User: A glutamate sits among the helices of my target, a DUF1904 domain-containing protein from Mollicutes, in a site that also holds a lysine and a hydrophobic patch. How does my nanobody meet it?

Target: MPIIKFSGLEKEQVNQFSKNIQTIAELVKADPKNIFVIWENSEVFVTEPSTKPIYVTVEWMARPDKEQLLADFIVDYFKDYSQKVWVFFTDVNSKLYAHRKKLG

Starting nanobody: EVQLVESGGGLVQPGGSLRLSCAASGFTLTSVNIIGWVRRAPGKGEELVARIFRLLDDTYYADSVKGRFTISADISKNTAYLQMNSLRVEDTAVYYCARLLSLKTYYNPNNIWGQGTLVTVSS

Modelled complex:
Amino acid sequence: MPIIKFSGLEKEQVNQFSKNIQTIAELVKADPKNIFVIWENSEVFVTEPSTKPIYVTVEWMARPDKEQLLADFIVDYFKDYSQKVWVFFTDVNSKLYAHRKKLG
Amino acid sequence: EVQLVESGGGLVQPGGSLRLSCAASGFTLTSVNIIGWVRRAPGKGEELVARIFRLLDDTYYADSVKGRFTISADISKNTAYLQMNSLRVEDTAVYYCARLLSLKTYYNPNNIWGQGTLVTVSS
């Protein structure tokens, strides 16, 4: 269940990325209904703003075998736009609650 | 504007070869783009002929074309190709190039489609 959060992009750029949820689910062996894409309405300030930096955080139950695949997808998706895409993963194991239950 | 433009169709005799091209504009072909070729013959449904996804080095071919057709992409030319060898009369169809959003199906309404190129295999 990856929660993919983008900073440094316009809302529509993130909306277009989200059309790839099915491909991402197939890539990482996940249920597409459990993939969330979030546009964070925020700017990324760096010393070289012409690089059009994108800061990406992924909250995910530990999937070290799939992290490189998802990161490569995100970087390659935006390589025509940005020269600086950073993808960070945060493990959220044992902290998910839904339907009045702890799900993991 | 995002477009796919097919070319390379035409009339060819059985046993002949053609190479179809699919030129992308408005976006750059990268390892994350899934490119497919779908054909439609007169009076028949659609068939996914071939698909390439370079991030996984993953290619797919319909059983009807395995060993005869090869899909490829040249990123430097922003173009995908379908090499069609040993052509048969039953390969006659309009061939459409598509940017797909799934490895398993071509029915996504957000897919991008070209206009199609006609391939006729006839004596």

Model: The structures and outcomes here are all computed, with nothing measured at the bench. Numbering is sequential along each chain, not by an antibody scheme. The nanobody's CDR3 meets target Lys19, Thr23 and Glu26, its CDR2 covers Leu27 and Phe73, and its CDR1 lies mainly between Phe73 and Asp80. Each variant is compared with the best design so far, the reference.

User: What does serine in place of Tyr107 do?

Model: This CDR3 tyrosine has no lasting contact with the target, and the predicted effect is neutral. Serine makes none either, so the starting design remains the reference.

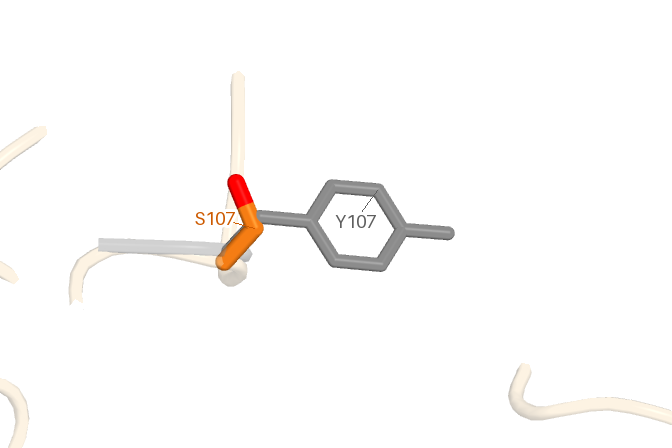
Serine (orange) in place of Tyr107 (gray), with no target residue (blue in other close-ups) near enough to draw. Dashes in these pictures mark polar contacts in a single prediction; the discussion ignores those that don't recur across predictions.

User: And isoleucine in place of Val32, with proline in place of Leu55?

Model: Val32 rests against target Phe73, Asp76 and Tyr77, and Leu55 against Leu27 and Phe73. Expected affinity is about the same, and neither change is kept. Ile32 retains valine's partners, while Pro55 only grazes the target. The pose shifts, with binder Ile34 and Phe53 gaining contacts as Thr28 and Thr30 lose theirs, perhaps an even trade.

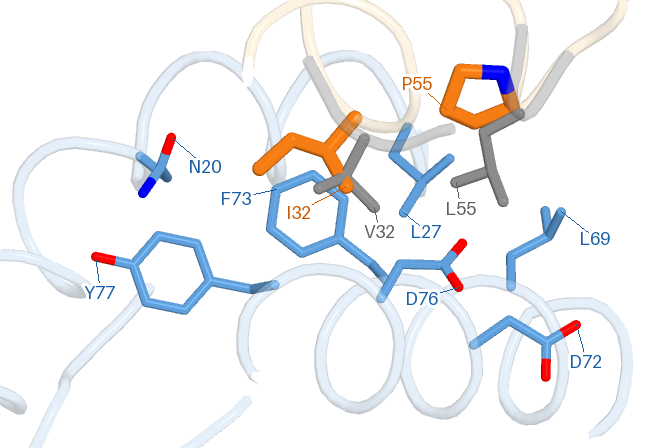
Isoleucine in place of Val32 and proline in place of Leu55, near target Leu27, Phe73, Asp76 and Tyr77.

User: Alanine in place of Thr30, with lysine in place of Leu103?

Model: Thr30 touches target Lys79; Leu103 lies against Glu26 and forms a backbone hydrogen bond with it. The modelled interface deteriorates sharply, leaving no reliable pose. Either change could be responsible.

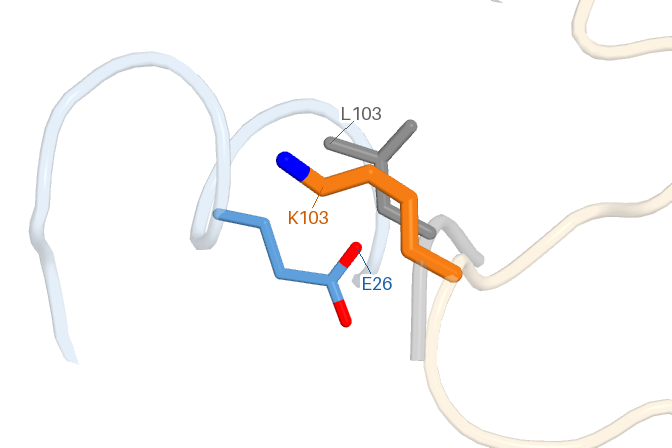
Lysine in place of Leu103 beside target Glu26, with the variant laid onto the reference pose.

User: What about aspartate in place of Ser31?

Model: Ser31 hydrogen-bonds to target Asp76. This change is expected to reduce affinity greatly. No dependable pose emerges, probably because a hydrogen-bond donor gives way to a negative charge facing another.

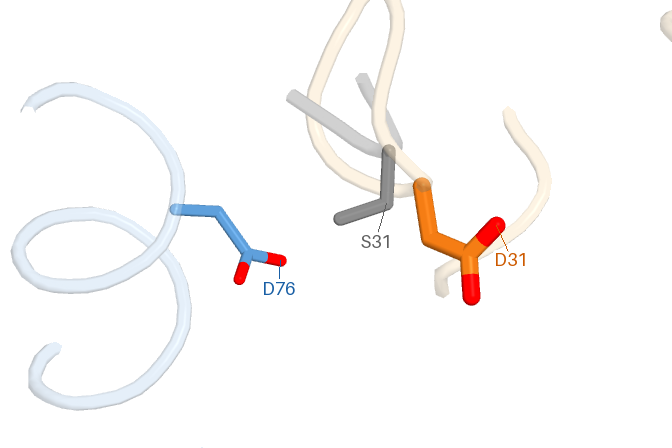
Aspartate in place of Ser31, beside target Asp76.

User: Valine in place of Leu103, plus glutamine in place of Lys104?

Model: Both original residues lean on target Glu26. The predicted effect is strongly negative, and the nanobody's placement becomes uncertain. Shorter reach at 103 or the loss of positive charge near the glutamate could explain it.

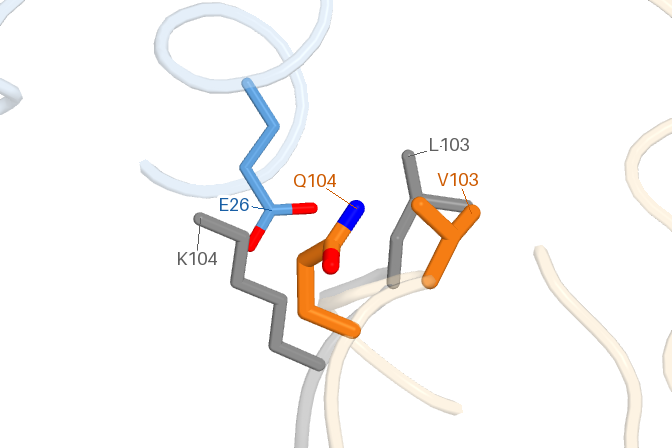
Valine in place of Leu103 and glutamine in place of Lys104, beside target Glu26.

User: How about histidine in place of Thr28 and aspartate in place of Asn110?

Model: Thr28 touches and hydrogen-bonds to target Asp80, while Asn110 just brushes Lys19. The modelled interface improves, and this variant becomes the reference. His28 preserves the Asp80 contacts, and Asp110 settles against Lys19 in a salt bridge. That charge pair is a plausible reason, though the two changes are not separated.

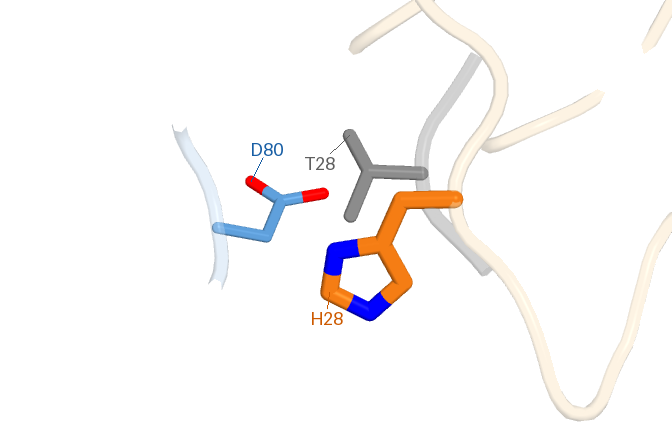
Histidine in place of Thr28, beside target Asp80.

User: Tryptophan in place of Phe53, with arginine in place of Asp110?

Model: Phe53 lightly touches target Thr23, Leu27 and Phe73, and Asp110 pairs with Lys19. Predicted affinity falls steeply, with no trustworthy pose. Arginine may repel the lysine, and the larger ring may crowd the interface.

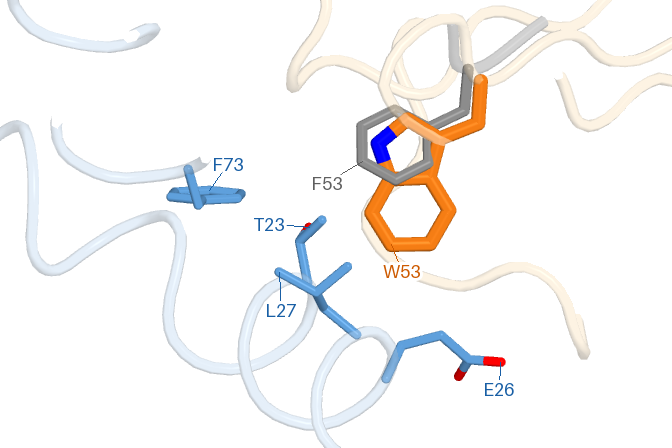
Tryptophan in place of Phe53, near target Thr23, Glu26, Leu27 and Phe73.

User: Tyrosine in place of Thr30, and asparagine in place of Leu103?

Model: In this reference Thr30 only skims target Asp76, while Leu103 still holds Glu26. The modelled interface deteriorates badly, and no clear pose remains. Added bulk at 30 or lost hydrophobic surface at 103 might be the cause.

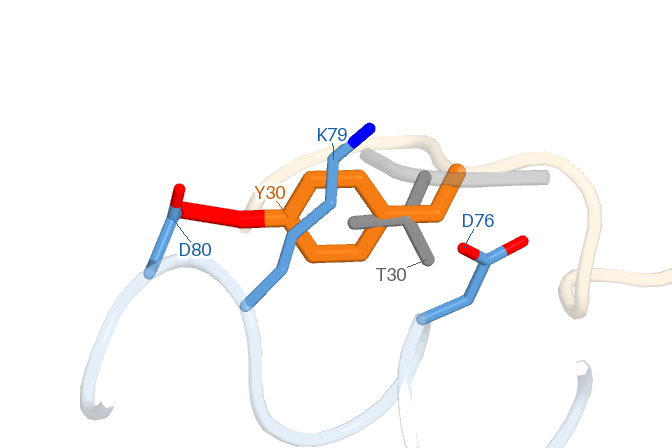
Tyrosine in place of Thr30, near target Asp76, Lys79 and Asp80.

User: What happens with valine in place of Ser102?

Model: Ser102 hydrogen-bonds to target Glu26. Here the predicted effect is large and negative, without a credible pose. Valine has no hydroxyl to offer the carboxylate, and its branching may also fit poorly.

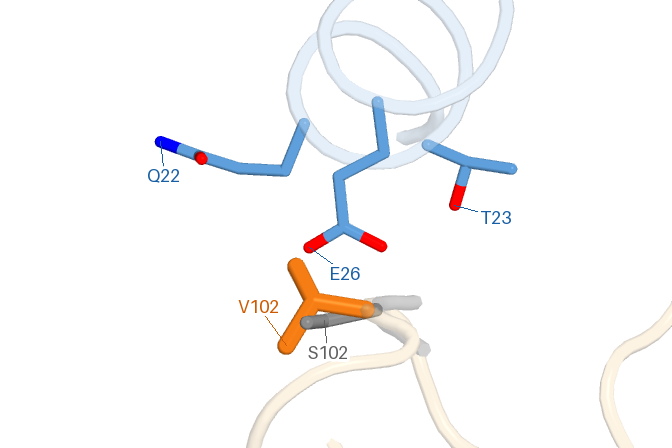
Valine in place of Ser102, near target Gln22, Thr23 and Glu26.

User: And serine in place of Thr30?

Model: Thr30 has just that faint contact with target Asp76. The modelled interface is essentially unchanged, so the reference stands. Ser30 makes no persistent contact, suggesting that threonine's methyl group contributes little.

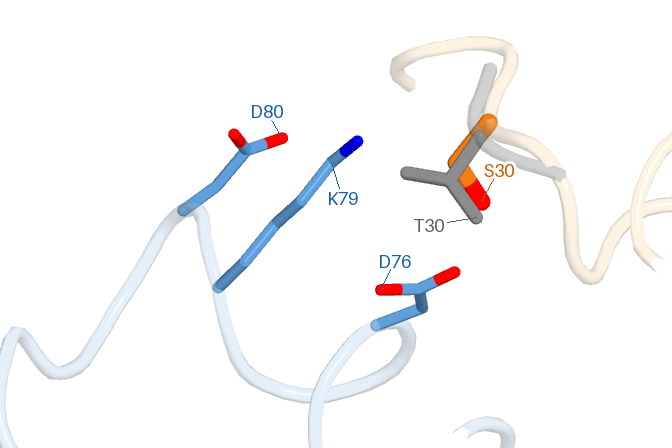
Serine in place of Thr30, near target Asp76, Lys79 and Asp80.

User: Isoleucine in place of Leu101, with glycine in place of Ser102?

Model: Leu101 lies along target Lys19 and makes a backbone hydrogen bond to Thr23; Ser102 bonds to Glu26. The pair is expected to reduce affinity. Ile101 only grazes the helix, Gly102 bonds to Thr23 through its backbone, and binder Lys104 leaves Glu26. Looser packing and the missing hydroxyl may both count.

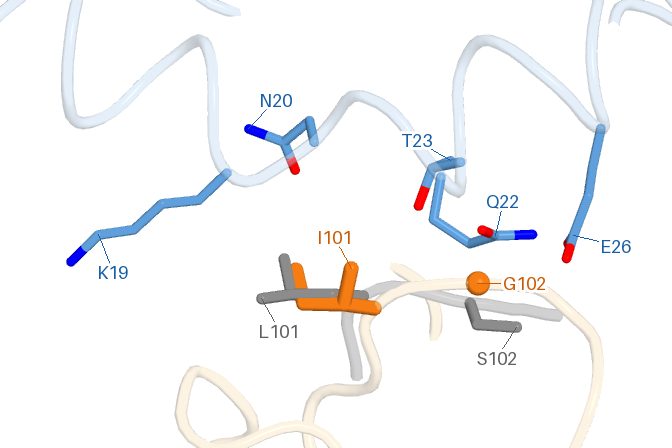
Isoleucine in place of Leu101 and glycine in place of Ser102, near target Lys19, Thr23 and Glu26.

User: Proline in place of Ile34, with isoleucine in place of Tyr106?

Model: Ile34 sits against target Thr23, and Tyr106 has no stable contact. The predicted effect is positive, and both changes enter the reference. Pro34 still meets Thr23, while Ile106 stays clear of the target. Binder Asn33 gains a hydrogen bond to target Asn20, binder Phe53 closes on Thr23, and binder Leu55 trades Leu27 for Asp72. The loops may be settling differently, through either change.

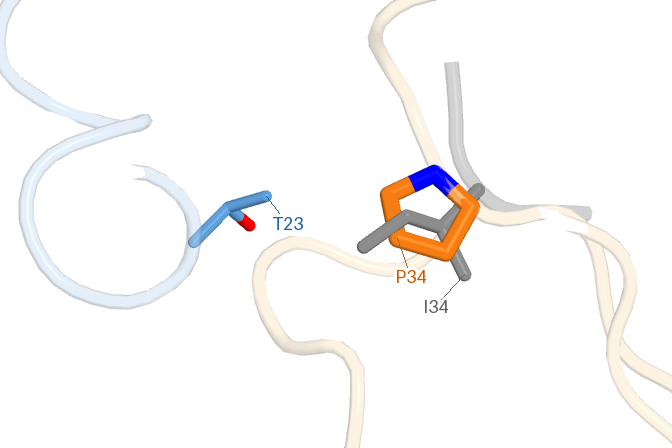
Proline in place of Ile34, beside target Thr23.

User: What of threonine in place of both Leu101 and Lys104?

Model: Leu101 contacts target Lys19 and Thr23, and Lys104 rests on Glu26. The modelled interface deteriorates greatly. Thr101 makes backbone hydrogen bonds with Thr23 and Thr104 bonds to Glu26, but 101 no longer covers Lys19, and binder Leu103 loses contact with Thr23. Hydrogen bonds apparently do not repay the lost packing.

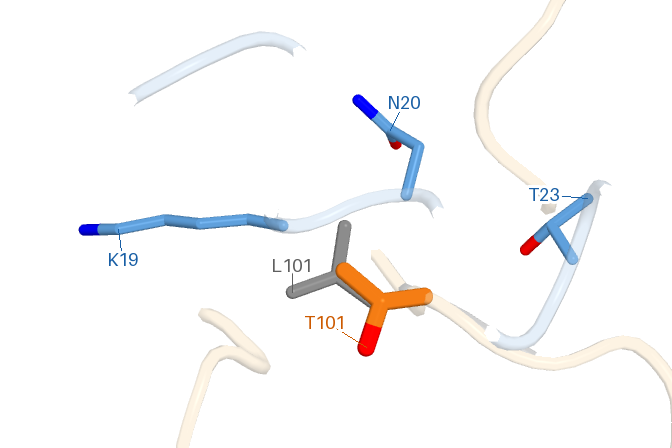
Threonine in place of Leu101, near target Lys19, Asn20 and Thr23.

User: Glutamine in place of Leu101, with glutamate in place of Lys104?

Model: Again the leucine starts against target Lys19 and the lysine against Glu26. This variant is expected to reduce affinity severely. Gln101 hydrogen-bonds to the backbone of Lys19, Glu104 brings negative charge close to Glu26, and binder Leu103 slips off Thr23. Repulsion and poorer hydrophobic contact are both likely contributors.

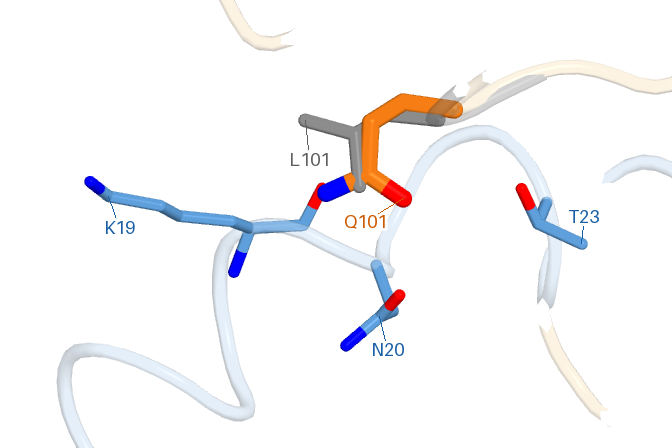
Glutamine in place of Leu101, near target Lys19, Asn20 and Thr23.

User: And isoleucine in place of Leu56?

Model: Leu56, in CDR2, touches target Leu27. The modelled interface improves, making this the reference. Ile56 has the same partner, so the contacts do not explain the gain; its shape may simply fit better.

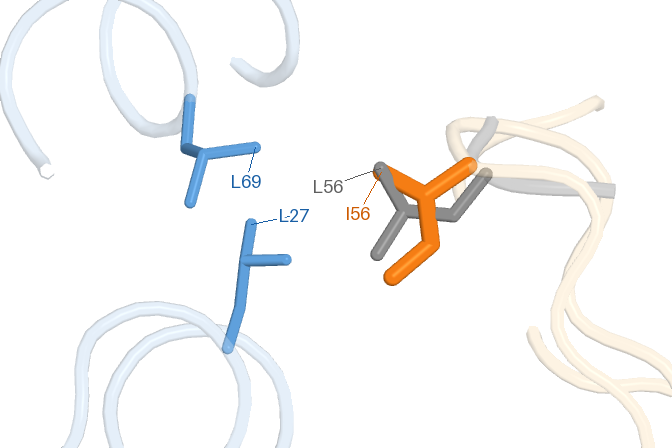
Isoleucine in place of Leu56, near target Leu27 and Leu69.

User: Lysine in place of Leu101, with phenylalanine in place of Ser102?

Model: Leu101 covers target Lys19, and Ser102 now bonds to both Thr23 and Glu26. The predicted effect is heavily negative, with no settled pose. Lysine would face a like charge, and phenylalanine probably lacks room.

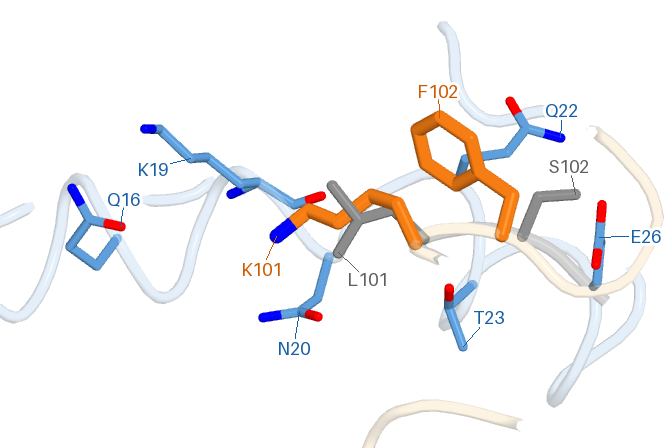
Lysine in place of Leu101 and phenylalanine in place of Ser102, near target Lys19, Thr23 and Glu26.

User: What about aspartate in place of Leu103?

Model: Leu103 lies across target Thr23 and Glu26, with a backbone hydrogen bond to the latter. Expected affinity drops far below the reference. Asp103 keeps that bond but loses Thr23 and sets its charge beside Glu26, a likely source of repulsion. Binder Pro34 also parts from Thr23, and binder Phe53 from target Phe73.

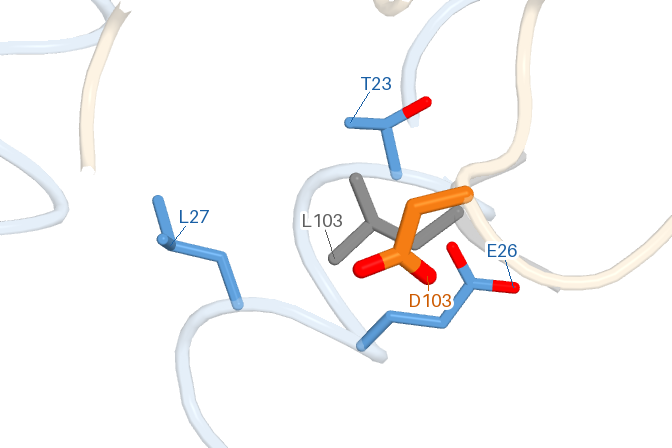
Aspartate in place of Leu103, near target Thr23, Glu26 and Leu27.

User: Which design comes out best?

Model: The one carrying His28, Pro34, Ile56, Ile106 and Asp110. Its interface is modelled with confidence and is predicted to be far better than the starting one.

Its sequence: EVQLVESGGGLVQPGGSLRLSCAASGFHLTSVNPIGWVRRAPGKGEELVARIFRLIDDTYYADSVKGRFTISADISKNTAYLQMNSLRVEDTAVYYCARLLSLKTIYNPDNIWGQGTLVTVSS

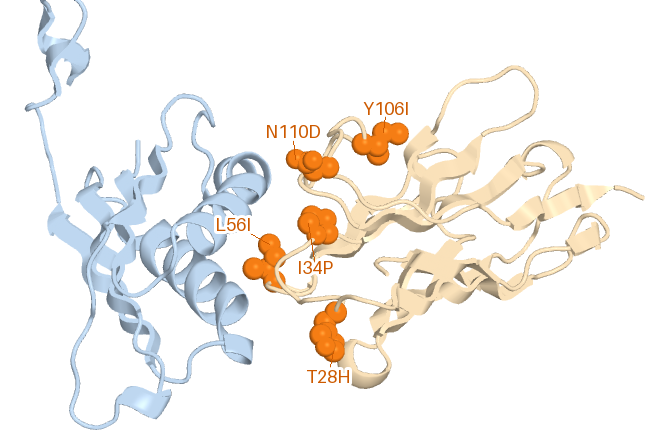
The final complex, with the target pale blue, the nanobody pale orange and side chains that differ from the start as orange spheres.

User: So what does this target want from a binder?

Model: The predictions favor a CDR3 fitted to target Lys19, Thr23 and Glu26: leucines at 101 and 103 for packing, a small hydroxyl-bearing serine at 102, and aspartate at 110 for the salt bridge. The evidence for 101 and 110 comes only from paired changes.

Elsewhere on the binder, they favor a hydrogen-bond donor at 31, facing target Asp76, and isoleucine over leucine at 56, against target Leu27. The nanobody's nonpolar Val32, Pro34, Phe53 and Leu55 complete the surface around target Thr23, Phe73 and Tyr77, while serine is tolerated at binder positions 30 and 107.

They disfavor like charges across the interface, most clearly aspartate at 31 or 103, and probably glutamate at 104 or a positive residue at 101 or 110. Every variant that replaces Leu101, Ser102, Leu103 or Lys104 is predicted to fare worse, which argues for keeping that stretch of CDR3 intact.